# Substitutions in a minibinder against an archaeal exosome subunit

The target is an exosome subunit from Archaea, possibly a single domain of it.

Target sequence: MGSIHHITLRAIAQATEDIDRVKAALSLFIFGGEIEAVTTEGHYGNPITLLQAQIKGKDCDRFIELLKSRLSEPELERLKNELDERIDDECYLHIRFDKQAAYKGMAQLAATTDTIAAGIKLKVYPARREKAIKIAEEIF

Starting binder sequence: MSAKERFLKAAEETRERIKEKFPENKEVIDKLFKRFMRKGKQYAKNYTAEEIYIDLLEKVEKKVKDKALKKVLLQKFSELLKILEQ

Folding the sequences together gives this model.
Amino acid sequence: MGSIHHITLRAIAQATEDIDRVKAALSLFIFGGEIEAVTTEGHYGNPITLLQAQIKGKDCDRFIELLKSRLSEPELERLKNELDERIDDECYLHIRFDKQAAYKGMAQLAATTDTIAAGIKLKVYPARREKAIKIAEEIF
Amino acid sequence: MSAKERFLKAAEETRERIKEKFPENKEVIDKLFKRFMRKGKQYAKNYTAEEIYIDLLEKVEKKVKDKALKKVLLQKFSELLKILEQ
């Protein structure tokens, strides 16, 4: 399906967290791609590590199928009902996953602020949020 | 005035002051502030302050060569984000 340009996944590891554990959690959502790690001083002055991965090409469809297979029916229905509020003016669909659940190998929509953040760039011409919403409705 | 309105107003004022101090860099300053303000409008809904800061840090490191300008931009982005957190 050619409706998705790419997907960016991000997680922030605090200085007290095991970076390899956060990488493993992020790996639940990717398909053998590399995870980039950059250690920097965060907004609050403490050291953090930003973990990022990109999903492109055919793996974008695999990501959607992963969500449909791993999220519960209530979670999928919630996501479908929230597409309007999750899509921004740049036509990114924002989905946050619970980082603690991911440590356990589970994909769950976030209940807290400690998240793995997915940004799904939707292919839409012209790039209008209203059209992106319709495309996302077709995906889910 | 809401925190988002105060943020946008302060960001616009800061953008103009930095352009006055670094006139050779007006275009990159404008681009960075446009991105910053766009993401700030989505604060709490789609982005945390930390995520916005790190996104801008990556763009500054990639696009800005002047070390003094880098320092000023990152300092001001952090200060402005604190307005959103009020």

All structures and binding effects described here are computed predictions, not experimental measurements.

Round 1. Status of A49I: predicted affinity is retained from the parent, which at this point is the starting design. Binder A49, in helix 3, only grazes target H43 and Y44, whereas the larger isoleucine rests against H43. The added contact with this target loop brings no evident benefit, and the substitution is not kept.

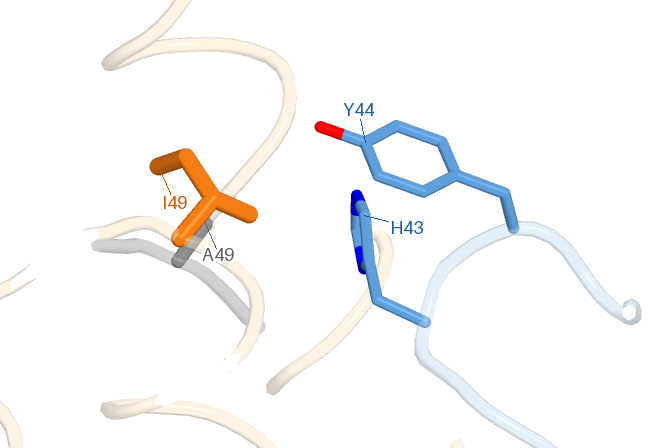
A49I beside target H43 and Y44, with the old side chain in gray, the new one in orange and target residues in blue. Only one of the repeated predictions is pictured each time, with dashes for its possible hydrogen bonds; the discussion ignores those that don't recur across predictions.

Round 2. With E51S, the predicted affinity of the binder for the target falls. In the parent, E51 on helix 3 forms a salt bridge with R96 on a target strand. The variant cannot be placed reliably on the target, but serine is short and uncharged, so loss of that pairing is the likely cause. E51 stays.

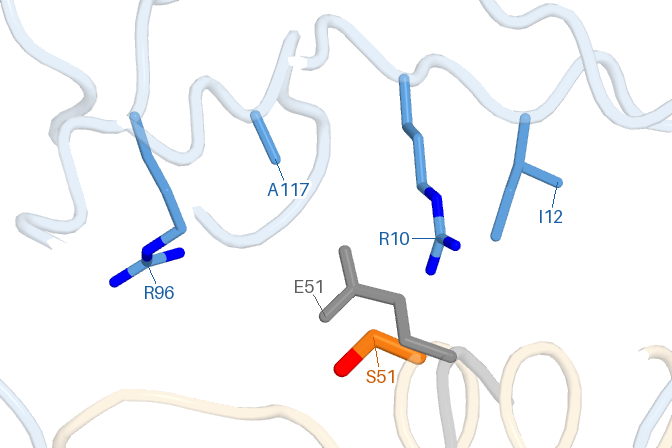
E51S with target R10, I12, R96 and A117.

Round 3. S78K is predicted to be a probably neutral change. Binder S78, in helix 4, hydrogen bonds to the backbone and side chain of target H43. Lysine instead lies against H43 and forms a salt bridge with target E41, while neighboring contacts rearrange. The gains and losses appear to cancel, and the parent is unchanged.

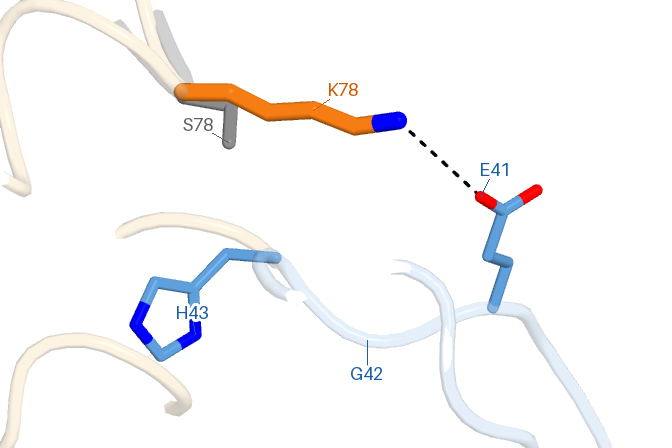
S78K with target E41, G42 and H43.

Round 4. The variant carrying E50F and L81E is predicted to bind the target worse. In the parent, E50 on helix 3 lies against target I12, Y44 and I48 and hydrogen bonds to the H43 backbone, while L81 on helix 4 touches target H43. The variant has no dependable modelled pose. The phenyl ring may crowd the site, or the new charge may suit H43 poorly, but the effects cannot be separated. Both substitutions are dropped.

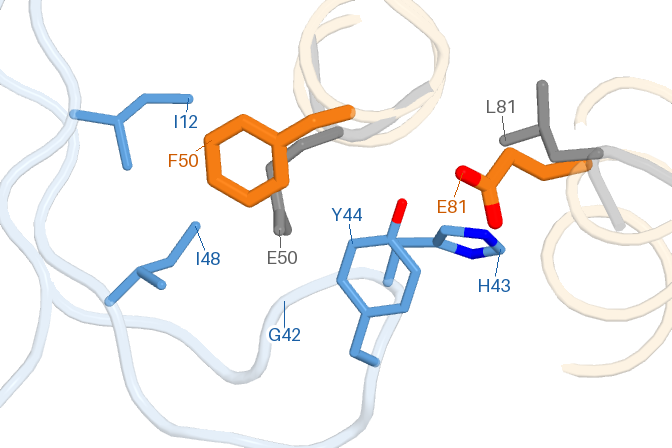
E50F and L81E laid onto the parent's pose, with target I12, G42, H43, Y44 and I48.

Round 5. With E58T and L81Y, this binder is expected to grip the target about the same. Position 58 in helix 3 trades a hydrogen bond to target Q52 for packing against target V38. Tyrosine at 81 keeps the contact with target H43 and adds a hydrogen bond to it. Elsewhere, polar contacts to target R10 appear and some contacts with target Y44 and I48 vanish. Neither substitution is carried forward.

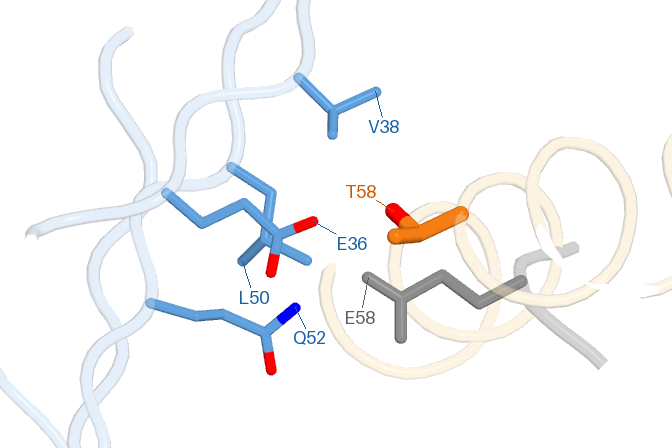
E58T with target E36, V38, L50 and Q52.

Round 6. The Q42G and I54E substitutions together compromise predicted affinity for the target. In the parent, Q42 on helix 2 touches target D88, and I54 on helix 3 sits against target I48 and L50. How the variant would dock is uncertain. Glycine can destabilize a helix, and a carboxylate is a poor partner for hydrophobic side chains, so either could be responsible. The parent stands.

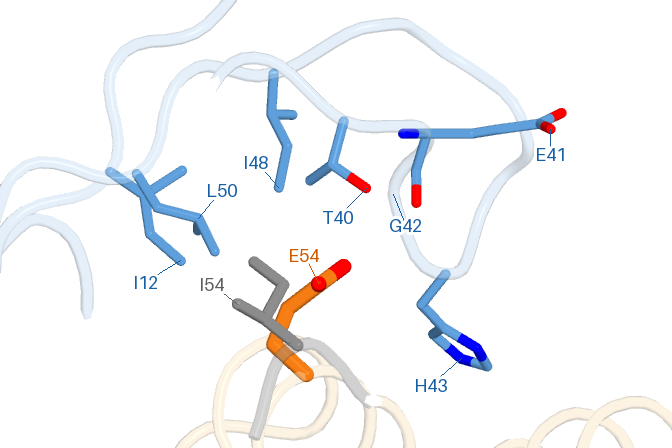
I54E with target I12, T40, I48, L50 and their neighbors.

Round 7. Status of L57K: predicted affinity improves over the parent. Leucine at this helix 3 position simply leans on target T40. Lysine hydrogen bonds to T40 and to the backbone of target E41, which suggests that this polar stretch of strand prefers a long hydrogen bond donor. Binder K45 also gains salt bridges with target E82 and E85, though it nears the like charge of target R86. The L57K variant becomes the parent.

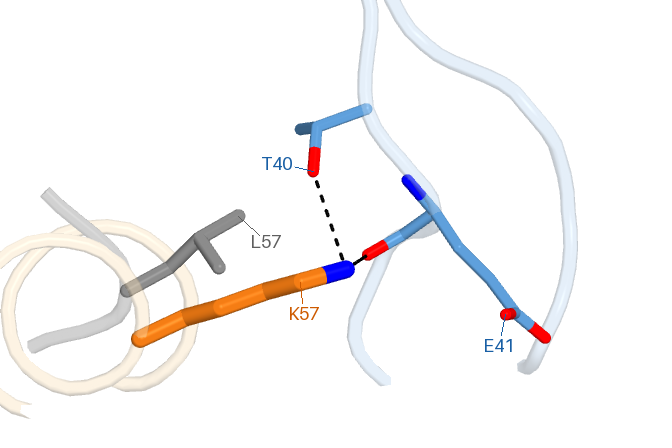
L57K with target T40 and E41.

Round 8. With Y47F and E50Y, the computed affinity for the target falls. Binder loop position 47 touches target H94 with either ring. Tyrosine at 50 reaches target Q14 and N46, but gives up target I12, Y44 and the hydrogen bond to the H43 backbone. Binder R35 also replaces R38 as the salt bridge partner of target E90. As in round 4, an aromatic at 50 may fit badly, though neither round isolates it. Both substitutions are discarded.

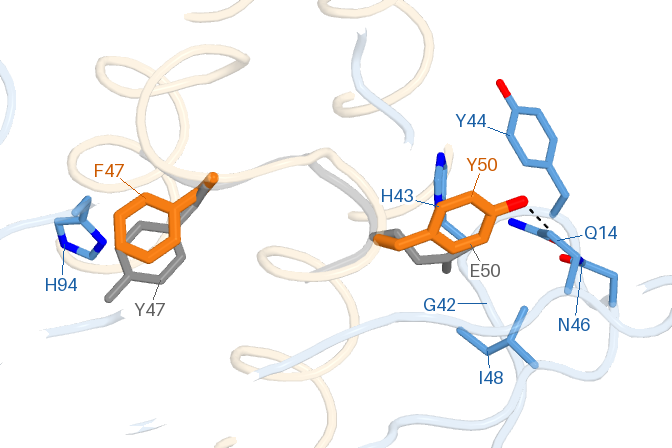
E50Y and Y47F with target Q14, G42, H43, Y44, N46, I48 and H94.

Round 9. E50L is probably a neutral change, by prediction. Leucine keeps the glutamate's packing against target I12, G42 and H43, but loses target Y44, I48 and the hydrogen bond to the H43 backbone. This suggests that a moderately sized side chain matters more here than the charge. The parent keeps E50.

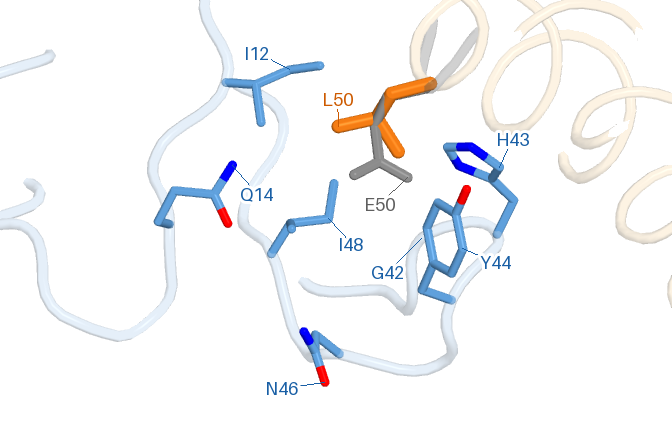
E50L with target I12, G42, H43, Y44, I48 and their neighbors.

Round 10. The E85A variant is predicted to bind the target worse. Binder E85, near the end of helix 4, hydrogen bonds to target H43 and Y44 and lies against Y44. Alanine is too short to hold any lasting contact and has no polar group to offer, and binder E50 loses touch with Y44 too. A looser hold on this target loop probably explains the drop, and the glutamate stays.

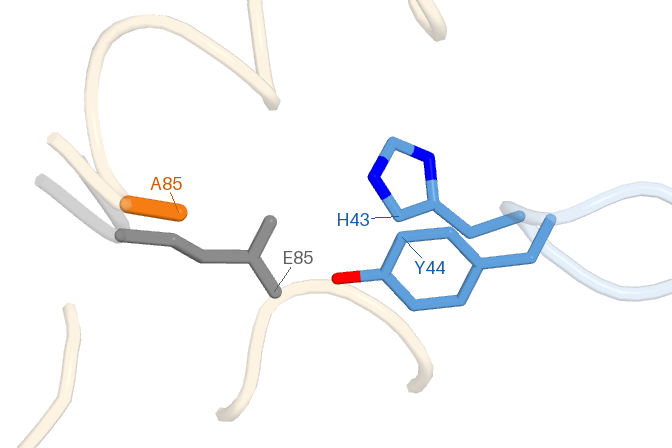
Binder E85A with target H43 and Y44.

Round 11. With I54V and K82Y, this binder is expected to grip the target better. Position 54 stays hydrophobic and shifts its contact from target I48 to T40. On helix 4, K82 touches only target H43, while tyrosine lies against both H43 and Y44, as suits a broad ring next to other rings. Binder E51 also gains a salt bridge with target R10. This round alone cannot divide the credit, and both substitutions pass into the new parent.

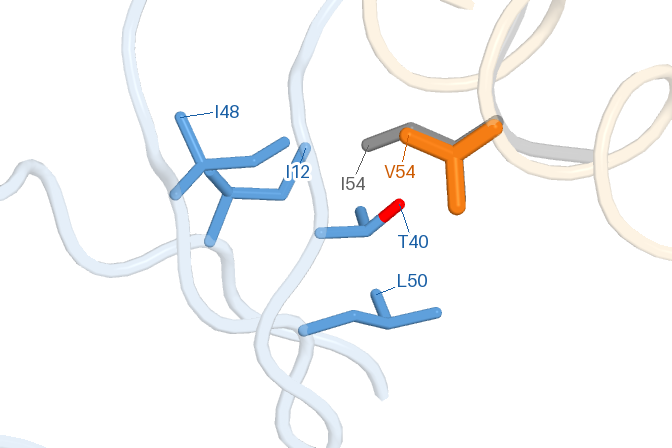
I54V with target I12, T40, I48 and L50.

Round 12. The K57D substitution compromises modelled affinity for the target. The lysine's hydrogen bonds to target T40 and the E41 backbone disappear, and aspartate hardly reaches T40. It is shorter, cannot donate those bonds and brings a negative charge toward target E41, all of which fits the preference inferred in round 7. K57 stays.

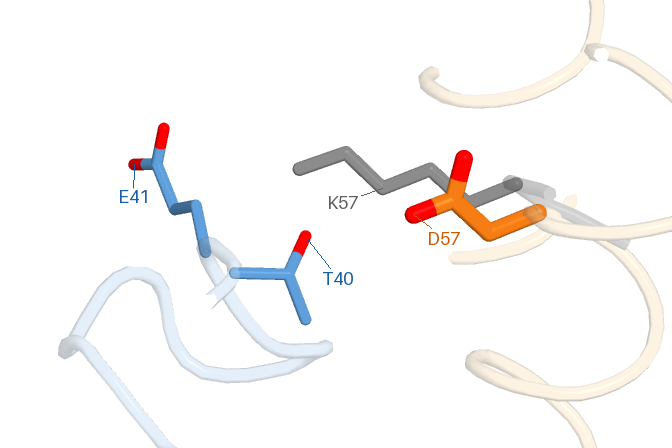
K57D with target T40 and E41.

Round 13. Status of Y53L: predicted affinity is greatly diminished versus the parent. Binder Y53, in helix 3, covers target G42 and H43, but leucine reaches only H43. Binder E50 also loses its packing against target G42, H43 and Y44. Glycine leaves the backbone open to a flat ring, so the tyrosine plausibly seats this whole segment in a way that a branched side chain cannot. Y53 is retained.

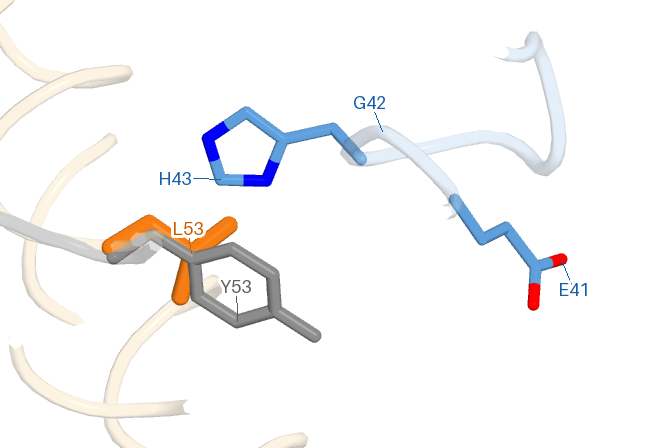
Y53L with target E41, G42 and H43.

Round 14. With Y47N, the predicted affinity stays about where it was. The loop tyrosine's contact with target H94 is lost, and asparagine only brushes target R96. Binder N46 gains a hydrogen bond to the backbone of target E85, while salt bridges to target E85 and R10 drop out. The ring at 47 seems dispensable, but the parent is unchanged.

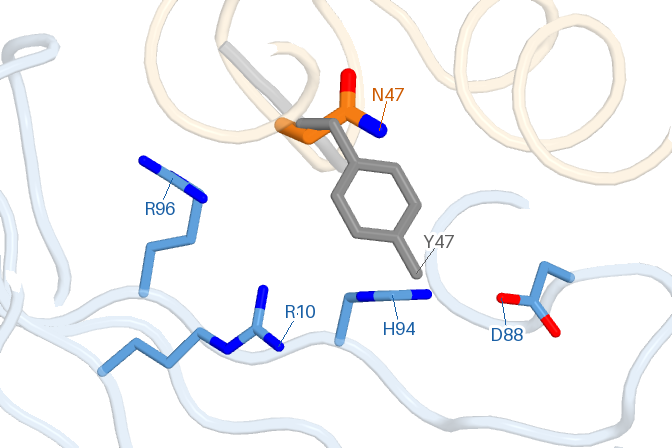
Y47N with target R10, D88, H94 and R96.

Round 15. Y82L is predicted to give a probably worse binder. Leucine still touches target H43 but no longer meets Y44, and salt bridges elsewhere reshuffle. Since V54 is present in both designs, the comparison suggests that the tyrosine contributes to the gain in round 11, likely by spanning H43 and Y44 as neither lysine nor leucine does in these comparisons. Y82 stays.

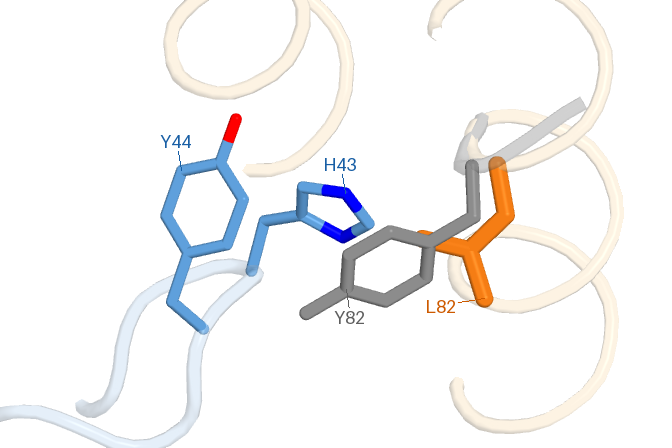
Y82L with target H43 and Y44.

Round 16. The N46F variant is predicted to bind the target better. Binder N46, in the loop between helices 2 and 3, touches target H94 and hydrogen bonds through its backbone to target R96. Phenylalanine preserves these contacts and also spreads across target E85, R86, I87 and D88. Most of those residues are charged, but their backbone and aliphatic atoms can support a ring. The wider packing apparently outweighs lost salt bridges to target E85 and R10, and this variant becomes the parent.

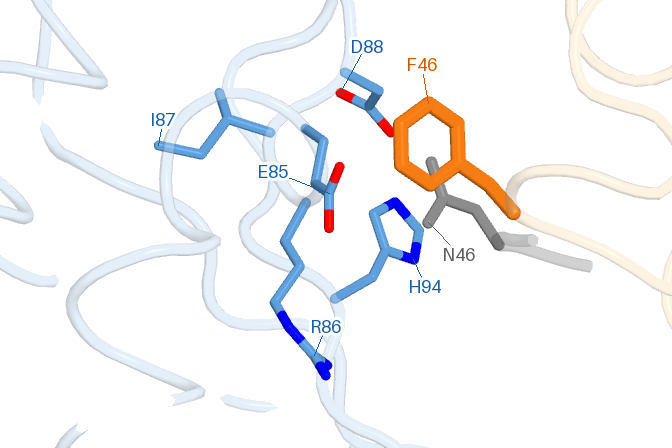
Binder N46F with target E85, R86, I87, D88 and H94.

Round 17. With K45Y and E58T, this binder is expected to grip the target worse. Binder loop residue K45 only skims target E85, and tyrosine settles against it. Binder E58 has marginal contact with target R10 and Q52, and threonine has none that persists. Binder Y47 and E51 gain contacts with target R10. These changes do not explain the decline, and neither substitution is kept.

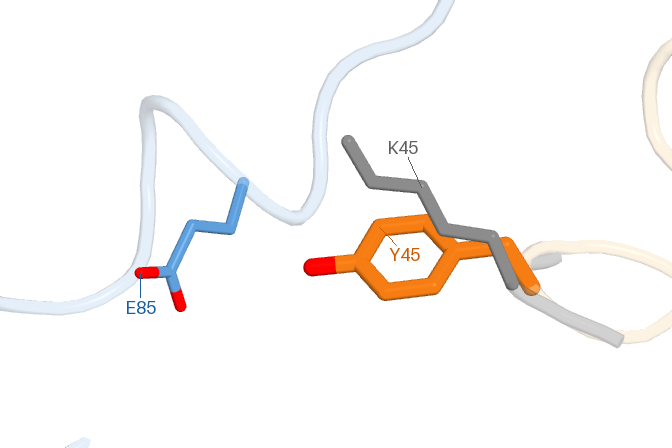
K45Y with target E85.

Round 18. The D55E substitution leaves predicted affinity essentially intact. Either acid at this helix 3 position forms a salt bridge with target R10, whose flexible side chain can presumably accommodate the extra length. A new salt bridge between binder K39 and target E90 brings no clear advantage, so the parent keeps D55.

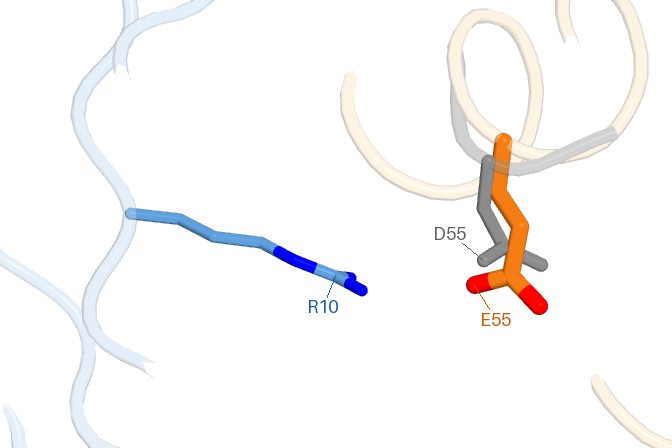
D55E with target R10.

Round 19. Status of F46Q: predicted affinity is sharply diminished versus the parent. Glutamine keeps the backbone hydrogen bond to target R96 and the packing against target R86 and H94, and it adds a hydrogen bond to the target E85 backbone. However, it loses the ring's packing against target E85, I87 and D88, and binder V54 parts from target L50. As with asparagine, an amide seems unable to match broad aromatic contact here. F46 stays.

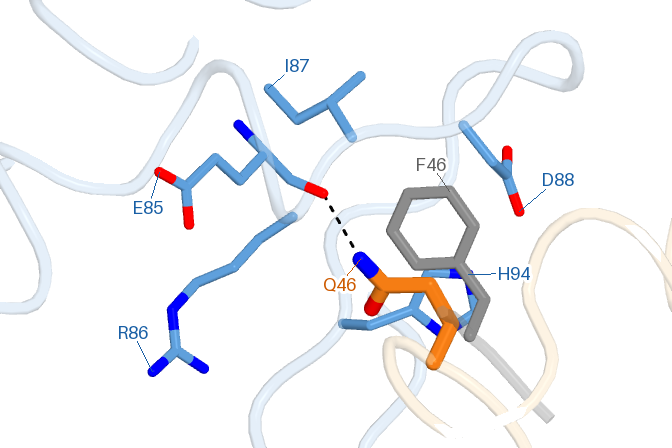
F46Q with target E85, R86, I87, D88 and H94.

The best design overall is the parent established in round 16. It carries N46F, I54V, L57K and K82Y, has a confidently modelled interface and is predicted to bind far better than the starting design.

Final binder sequence: MSAKERFLKAAEETRERIKEKFPENKEVIDKLFKRFMRKGKQYAKFYTAEEIYVDLKEKVEKKVKDKALKKVLLQKFSELLYILEQ

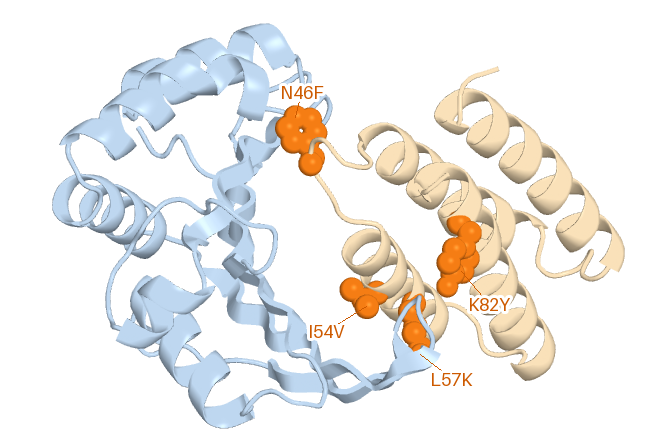
The whole final complex, with the target in pale blue, the binder in pale orange and side chains that differ from the start as orange spheres.

The predictions favor aromatic side chains at binder positions 46, 53 and 82. F46 covers target E85 through D88 and H94, Y53 lies over target G42 and H43, and Y82 spans target H43 and Y44. Glutamine at 46 and leucine at 53 cause the largest predicted losses, and leucine at 82 also costs affinity in the model.

Around these rings, the predictions favor polar side chains long enough to reach their partners: lysine at binder position 57 for target T40 and the E41 backbone, glutamate at 51 for target R96, and glutamate at 85 for target H43 and Y44. They disfavor aspartate at 57, serine at 51 and alanine at 85.

Binder position 50 accepts glutamate or leucine, position 55 accepts either acid, and the favored designs keep a branched hydrophobic residue at 54. Aromatics at 50, glutamate at 54 or 81, glycine at 42 and tyrosine at 45 call for caution, though each appears only alongside another substitution. An extra contact alone, as at position 49, does not ensure better predicted binding.